Side-chain changes in a nanobody designed against a DUF3848 protein

The target is a DUF3848 domain-containing protein from Eubacteriales, possibly a single domain of it. The site is a mostly helical surface where acidic side chains lie beside a hydrophobic patch.

Target sequence: MDTKELNEKLLKQMRDEQDHYREWLVSLSPEDILHHAYEYAVREDILASLGWMDLEDNLAQTLLDCDKPLQDIYDRWENLETSYMEIIWDTIQQQAKDAEKLKENDEMTM

Starting nanobody (VHH): EVQLVESGGGLVRAGGSLRLSCAASLRSSSLSVSAQGWFRQDPGKEREFVAAIFWTRGFTSYPDSVKGRFTISKDNARNAVYLQMNNLKPEDTAVYYCAVMARYGSTTEVETYWGQGTQVTVSS

A model of the two together, with the target as the first chain:
């Protein structure tokens, strides 16, 4: 099995895992579904990455041997230490600065 | 249903720059987009992944061959995706395709939709 075929097999298995997750989600109340929105979106990004990029054979085979590789990858993502909230705070500040500059320009066009 | 129109290709000397644009028309409310990106293809070869921007937070990805030289971005107000290509090399010569990865409906398999392509030629 060449690398492309191995990765296509992995992707199909992981998409089946996501389909079961989606079936579970839609069984919940609308409010409870919202609590899982972040996880659902990240899982979709994981699948998209494997849709356009291939893993080396040994890595792809290792994930194929796992029971729930999509869940495992998401759990690892969730536990990463990142600058996520710092980036959000910087983004809030930069948007406010840009809006302030536009307001100053509008006041000066008279 | 999904229409992708590339522009910005052309002839450029090695070391030069080009900016490709992709205008997307996504005409179905049932279409769930997972990624937007660019591929390229030499005659007689398979399409090669060049750049992607993903649904969550707009993360980007590039192969080593273009990393640091190419930058993908999007403009949600214009529904457009761009590829800034700097320090171009003759090996970058190819037809460049805009791509959208999307699911139509909740149970339909994910598909990649392609534009018609735009030629980029890098001369020595």
């Amino acid at each position: 099995m060449d690398t492309k075929e191995l990765n296509e097999k992995l992707l199909k298995q992981m998409r089946d895992e996501q389909d079961h997750y989606r079936e579970w989600l839609v069984s919940l109340s609308p409010e409870d579904i919202l609590h899982h929105a972040y996880e659902y979106a990240v899982r979709e990004d994981i699948l998209a990455s494997l849709g356009w990029m291939d893993l080396e054979d040994n890595l792809a085979q290792t994930l194929l041997d796992c029971d729930k590789p999509l869940q495992d990858i998401y759990d690892r993502w969730e536990n990463l230490e990142t600058s996520y909230m710092e980036i959000i705070w910087d983004t809030i500040q930069q948007q406010a600065k840009d809006a302030e500059k536009l307001k100053e320009n509008d006041e000066m066009t008279m | 249903e999904v229409q992708l129109v590339e522009s910005g290709g052309g002839l450029v000397r090695a070391g030069g720059s080009l900016r490709l644009s992709c205008a997307a028309s996504l005409r179905s409310s049932s279409l769930s987009v997972s990624a937007q990106g660019w591929f390229r293809q030499d005659p007689g070869k398979e399409r090669e992944f060049v750049a992607a921007i993903f649904w969550t937070r707009g993360f980007t990805s590039y192969p080593d061959s273009v990393k640091g030289r190419f930058t993908i971005s999007k403009d949600n107000a214009r529904n457009a995706v761009y590829l800034q290509m700097n320090n171009l090399k003759p090996e970058d010569t190819a037809v460049y395709y805009c791509a959208v990865m999307a699911r139509y409906g909740s149970t339909t398999e994910v598909e990649t939709y392609w534009g018609q392509g735009t030629q980029v030629t890098v001369s020595s």

Numbering runs sequentially along each chain and follows no antibody scheme. All structures and outcomes here are computed, not measured. Each trial makes one substitution in the current lead, initially the starting nanobody, and only improvements are carried forward.

Problem: Binder G37, in CDR1, grazes target W52. Does G37W send predicted binding up, down, or leave it flat?

Solution: Down, sharply. No reliable binding pose emerges, probably because there is no room for a second large ring beside the target's tryptophan.

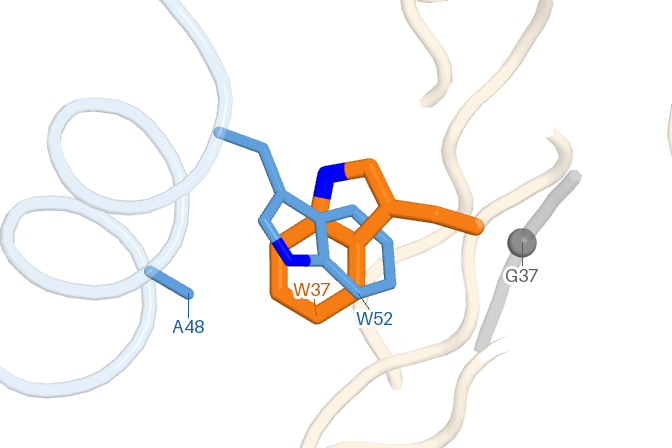
G37W, overlaid on the earlier pose near target A48 and W52, with the old side chain gray, the new one orange and target residues blue. Throughout, dashed lines are the polar contacts of just the one model drawn; the discussion ignores those that don't recur across predictions.

Problem: Binder A52, in CDR2, rests against target W52. Evaluate A52P: better binder, worse binder, or equivalent?

Solution: A worse binder is predicted, and its placement is uncertain. Proline restricts the backbone and removes an amide hydrogen, which may distort this strand.

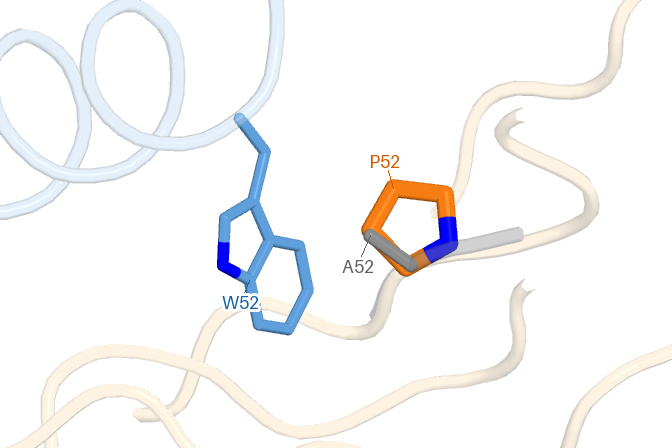
A52P beside target W52.

Problem: Binder T56, in CDR2, hydrogen-bonds to target D45 and the backbone of target A41. Does T56S bind more tightly than the current lead?

Solution: No, it is predicted to bind about as tightly. Serine touches A41 and still bonds to D45, while binder R57 gains a hydrogen bond to target Y38. Threonine's methyl group seems dispensable.

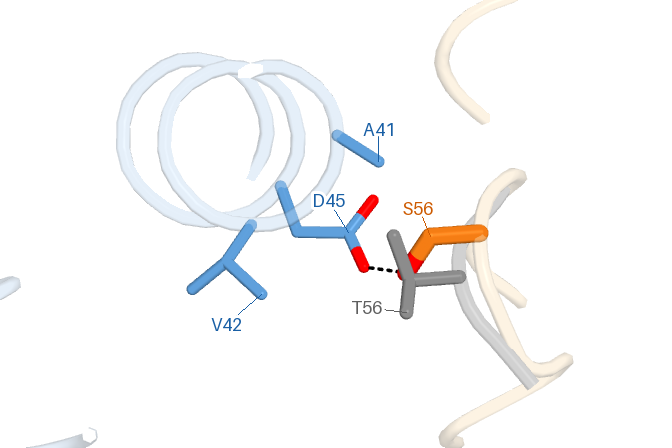
T56S with target A41, V42 and D45.

Problem: Binder R103, in CDR3, forms a salt bridge with target E44, close to the like charge of target R22. Could R103K weaken the interaction?

Solution: Unlikely; predicted binding stays similar. Lysine keeps both the attraction and the repulsion, so either positive residue appears to serve, although binder T56 loses a hydrogen bond to target D45.

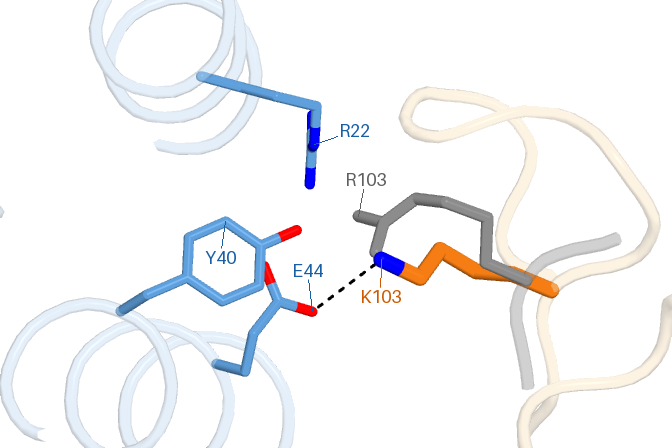
R103K with target R22, Y40 and E44.

Problem: Binder R57, in CDR2, only brushes target I87. Is R57M worth making?

Solution: Probably, yes. A gain in binding is predicted, and this variant becomes the current lead. Methionine lies against target Y38, its backbone hydrogen-bonds to target D45, and binder T56 settles against target A41. The benefit may owe more to removing a long, charged side chain than to methionine itself.

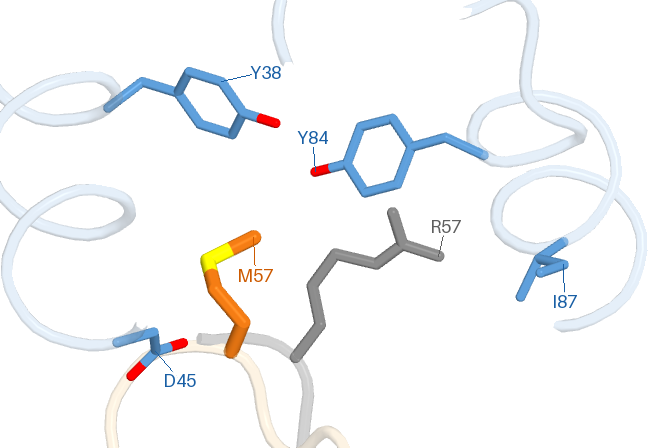
R57M among target Y38, D45, Y84 and I87.

Problem: Binder M101, in CDR3, covers target A48, G51 and W52. Should I expect M101K to leave binding intact, or change it?

Solution: Expect a large change for the worse. The complex has no dependable arrangement, plausibly because burying a charge against this nonpolar patch is costly.

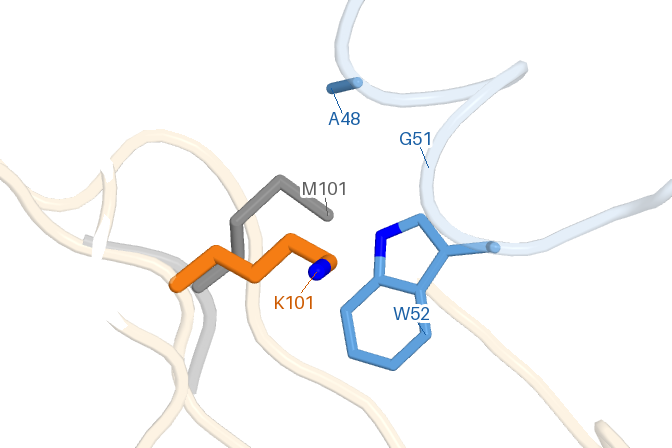
M101K with target A48, G51 and W52.

Problem: Binder F54, in CDR2, presses against target A48, S49 and M53. Up, down, or flat: how does F54S affect binding?

Solution: Far down, in the prediction, with no clear docking position. A small polar serine probably cannot replace the broad contact of the ring.

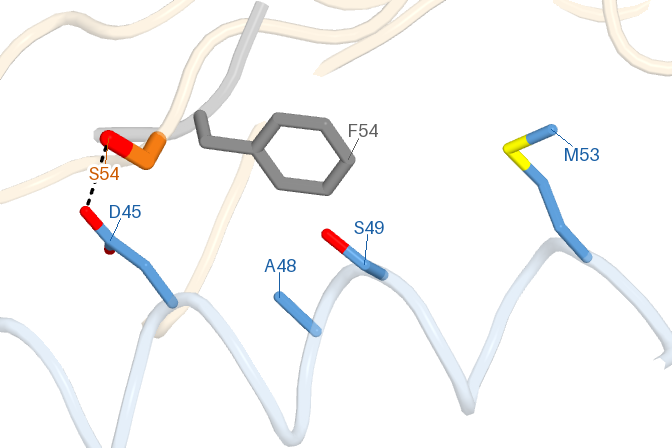
F54S with target D45, A48, S49 and M53.

Problem: Binder F59, in CDR2, leans on target W77. Is the F59Y variant a better, worse, or equivalent binder?

Solution: Equivalent, as modelled. Tyrosine makes no consistent target contact, which suggests that the contact with W77 contributes little.

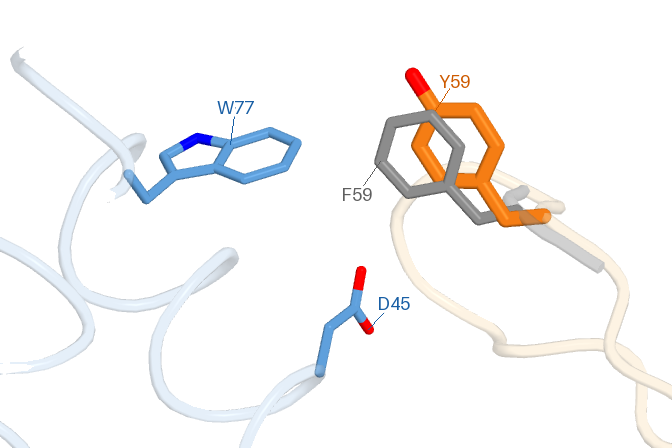
F59Y near target D45 and W77.

Problem: Binder F54 spans target A48, S49 and M53. Does the F54Q variant bind more tightly than the current lead?

Solution: No, it is predicted to bind much less tightly, and it cannot be placed with confidence. Glutamine is longer than serine yet also fares badly, so the position likely needs a large hydrophobic face.

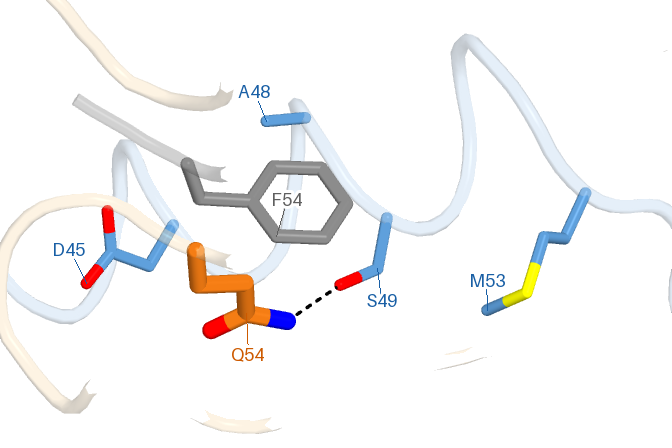
F54Q with target D45, A48, S49 and M53.

Problem: Binder M57 contacts target Y38 and bonds through its backbone to target D45. Could M57G weaken the interaction?

Solution: Unlikely; computed binding stays similar. Glycine has no lasting contact, but binder W55 now meets target Y40 and E44 and makes a backbone hydrogen bond to D45. The loop seems to compensate, consistent with the earlier gain coming from arginine's removal. The current lead keeps M57.

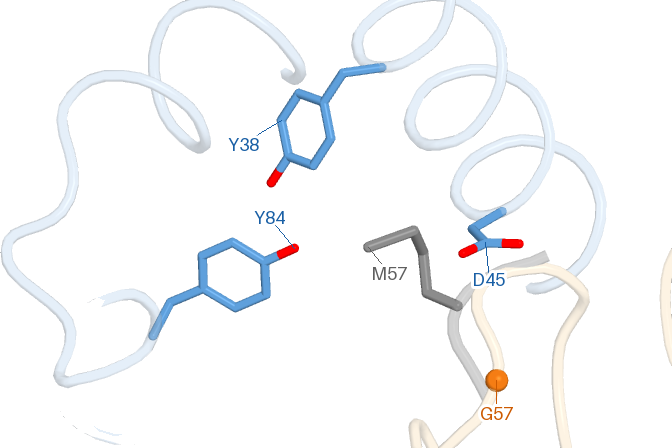
M57G with target Y38, D45 and Y84.

Problem: Binder A99, in CDR3, sits against target W52. Would A99I be worth it?

Solution: Probably not; binding is predicted to fall steeply, leaving no trustworthy pose. Branched isoleucine may intrude on the space that the target's tryptophan occupies.

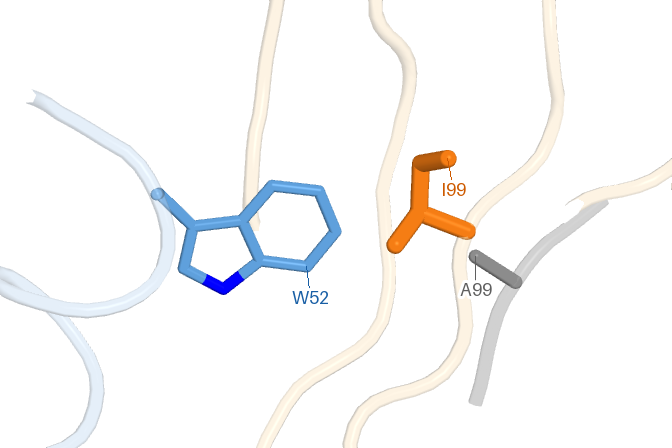
A99I beside target W52.

Problem: Binder T56 now touches target A41 and hydrogen-bonds to target D45. Should I expect T56L to preserve binding, or change it?

Solution: Expect it to stay about intact. Leucine contacts target A41 and E44, and this added packing may offset the lost hydrogen bond.

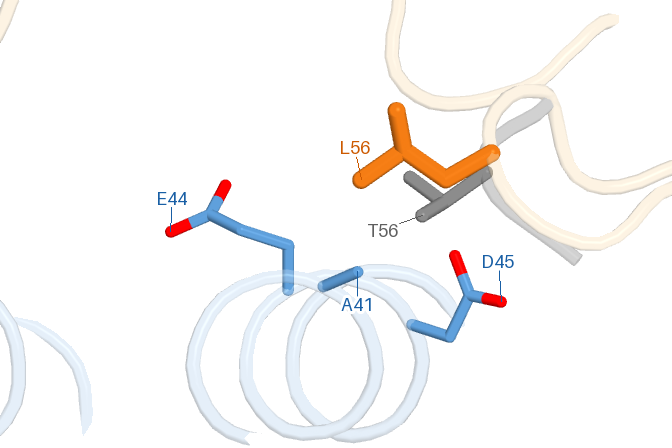
T56L with target A41, E44 and D45.

Problem: Binder S61, in CDR2, contacts target M53. With S61R, is binding up, down, or flat?

Solution: Flat, by prediction. Arginine keeps the M53 contact, perhaps with its charged tip left in solvent.

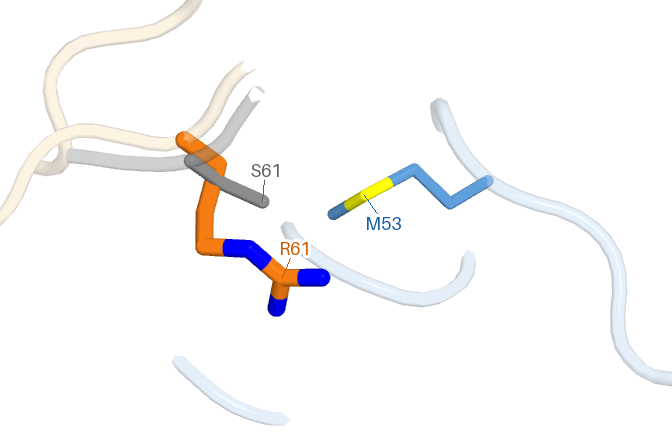
S61R beside target M53.

Problem: Binder S61 still lies against target M53. Evaluate S61F: better, worse, or equivalent?

Solution: Equivalent in predicted binding. Phenylalanine also contacts M53. With three very different residues performing alike, this position probably has room to spare.

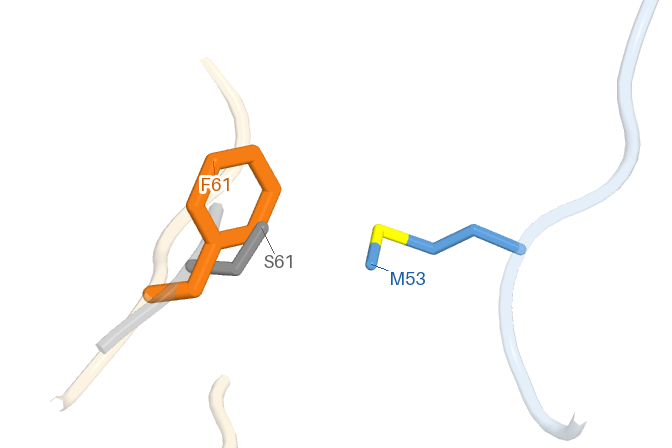
S61F beside target M53.

Problem: Binder A35, in CDR1, abuts target W52. Does A35K hold the target more tightly than the current lead does?

Solution: No, far less tightly according to the prediction, which finds no convincing pose. A long, charged lysine likely fits poorly in the close quarters around W52.

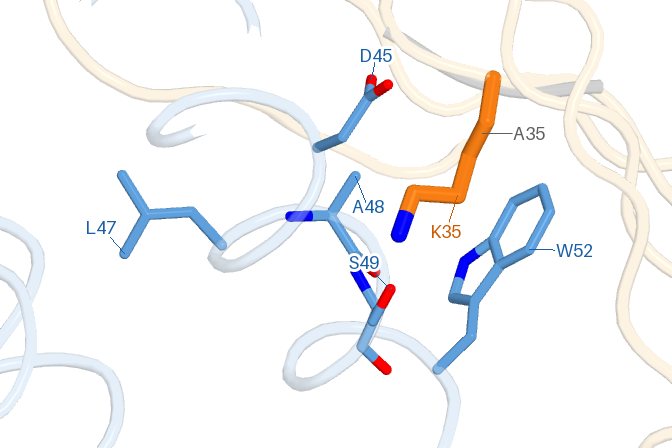
A35K, overlaid on the earlier pose, with target D45, L47, A48, S49 and W52.

Problem: Binder M101 reaches across target A48, G51 and W52. Could M101L weaken the interaction?

Solution: Yes, weaker binding is predicted. Leucine keeps A48 and W52 but misses G51, and binder F49 loses its contact with target W52. Hydrophobicity alone seems insufficient, and methionine's flexible, unbranched shape may fit better.

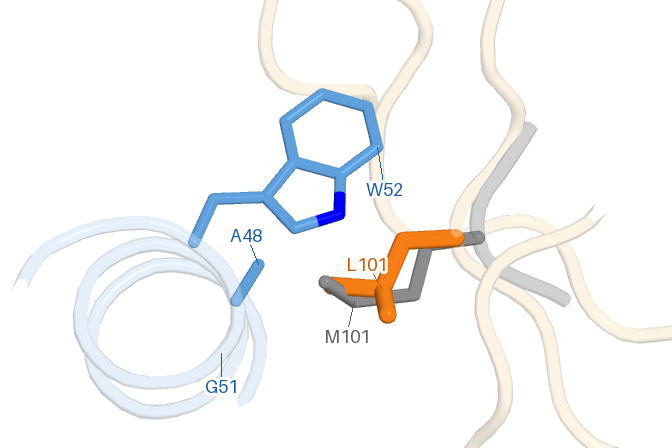
M101L with target A48, G51 and W52.

Problem: Binder T56 rests on target A41 and bonds to target D45. Is T56Q worthwhile?

Solution: Probably, yes. Predicted binding improves, and T56Q joins R57M in the current lead. Glutamine lies along target A41, E44 and D45, with a backbone hydrogen bond to D45. It may suit this acidic stretch by combining reach, which serine and threonine lack, with polarity, which leucine lacks.

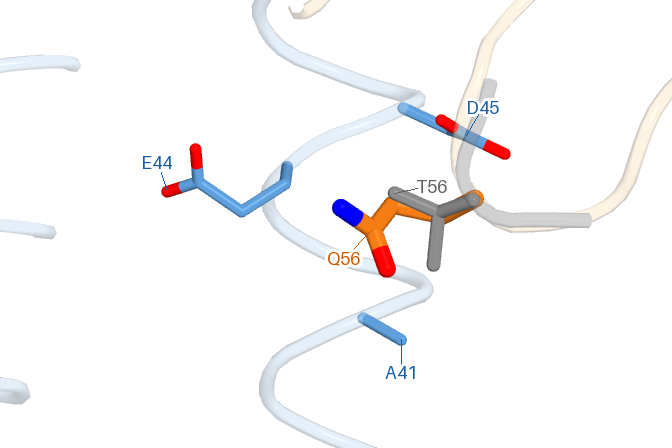
T56Q with target A41, E44 and D45.

Problem: In the current lead, binder W55, in CDR2, makes only glancing contact with target D45. Should I expect W55E to leave binding intact, or change it?

Solution: Expect a change for the better, so W55E enters the current lead. Glutamate also merely skims D45, and the contacts do not explain the gain.

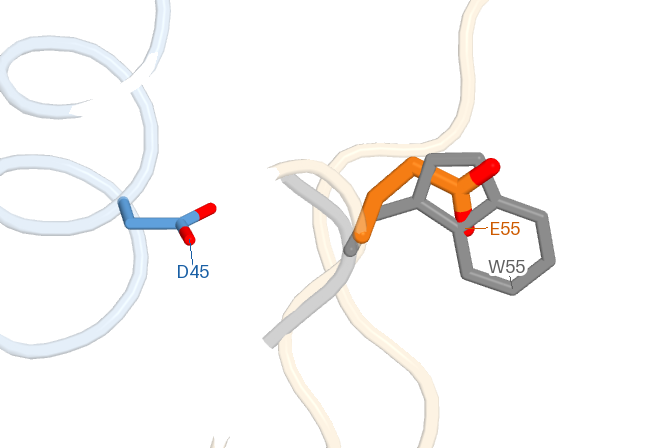
W55E near target D45.

Problem: Binder V100, in CDR3, scarcely meets target W52. Up, down, or flat: what does V100M do to binding?

Solution: Flat, as computed. Methionine stays just as peripheral, suggesting that this side chain matters little to the interface. Binder Q56 loses its contact with target E44 at no evident cost.

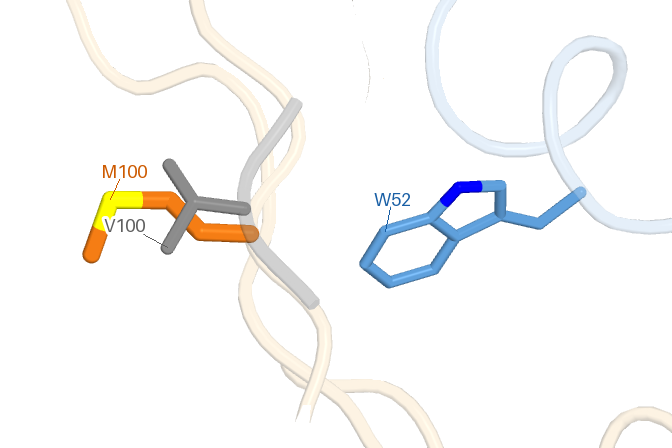
V100M near target W52.

The best design overall carries R57M, T56Q and W55E. It is predicted to bind far better than the starting nanobody, with moderate confidence in its modelled interface.

Final sequence: EVQLVESGGGLVRAGGSLRLSCAASLRSSSLSVSAQGWFRQDPGKEREFVAAIFEQMGFTSYPDSVKGRFTISKDNARNAVYLQMNNLKPEDTAVYYCAVMARYGSTTEVETYWGQGTQVTVSS

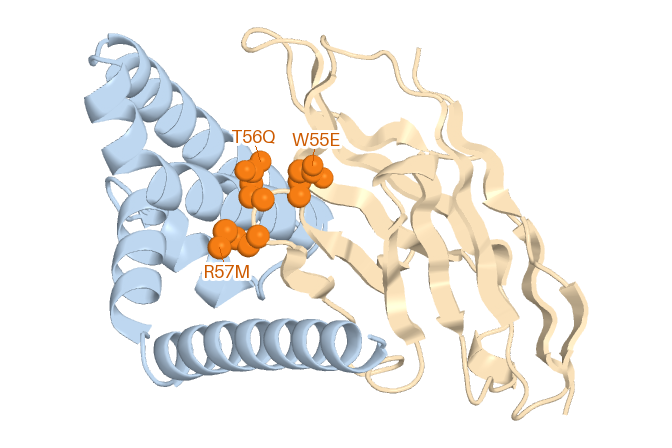
The final complex, with the target pale blue, the binder pale orange and the side chains that differ from the start as orange spheres.

The predictions favor a snug, largely nonpolar pocket around target W52, lined by binder A35, F39, F49, A52, A99, M101 and T112, although F39, F49 and T112 go untested. They favor small residues at binder positions 35, 37 and 99, alanine over proline at 52, methionine at 101, and phenylalanine at 54 to cover target A48, S49 and M53.

Near target E44 and D45, they favor glutamate over tryptophan at binder position 55, the long, neutral, polar glutamine at 56, and methionine or glycine over arginine at 57. Binder positions 59, 61, 100 and 103 tolerate the substitutions tried. The changes to avoid, on these predictions, are added bulk or charge around target W52, leucine at binder position 101, and a polar replacement for binder F54.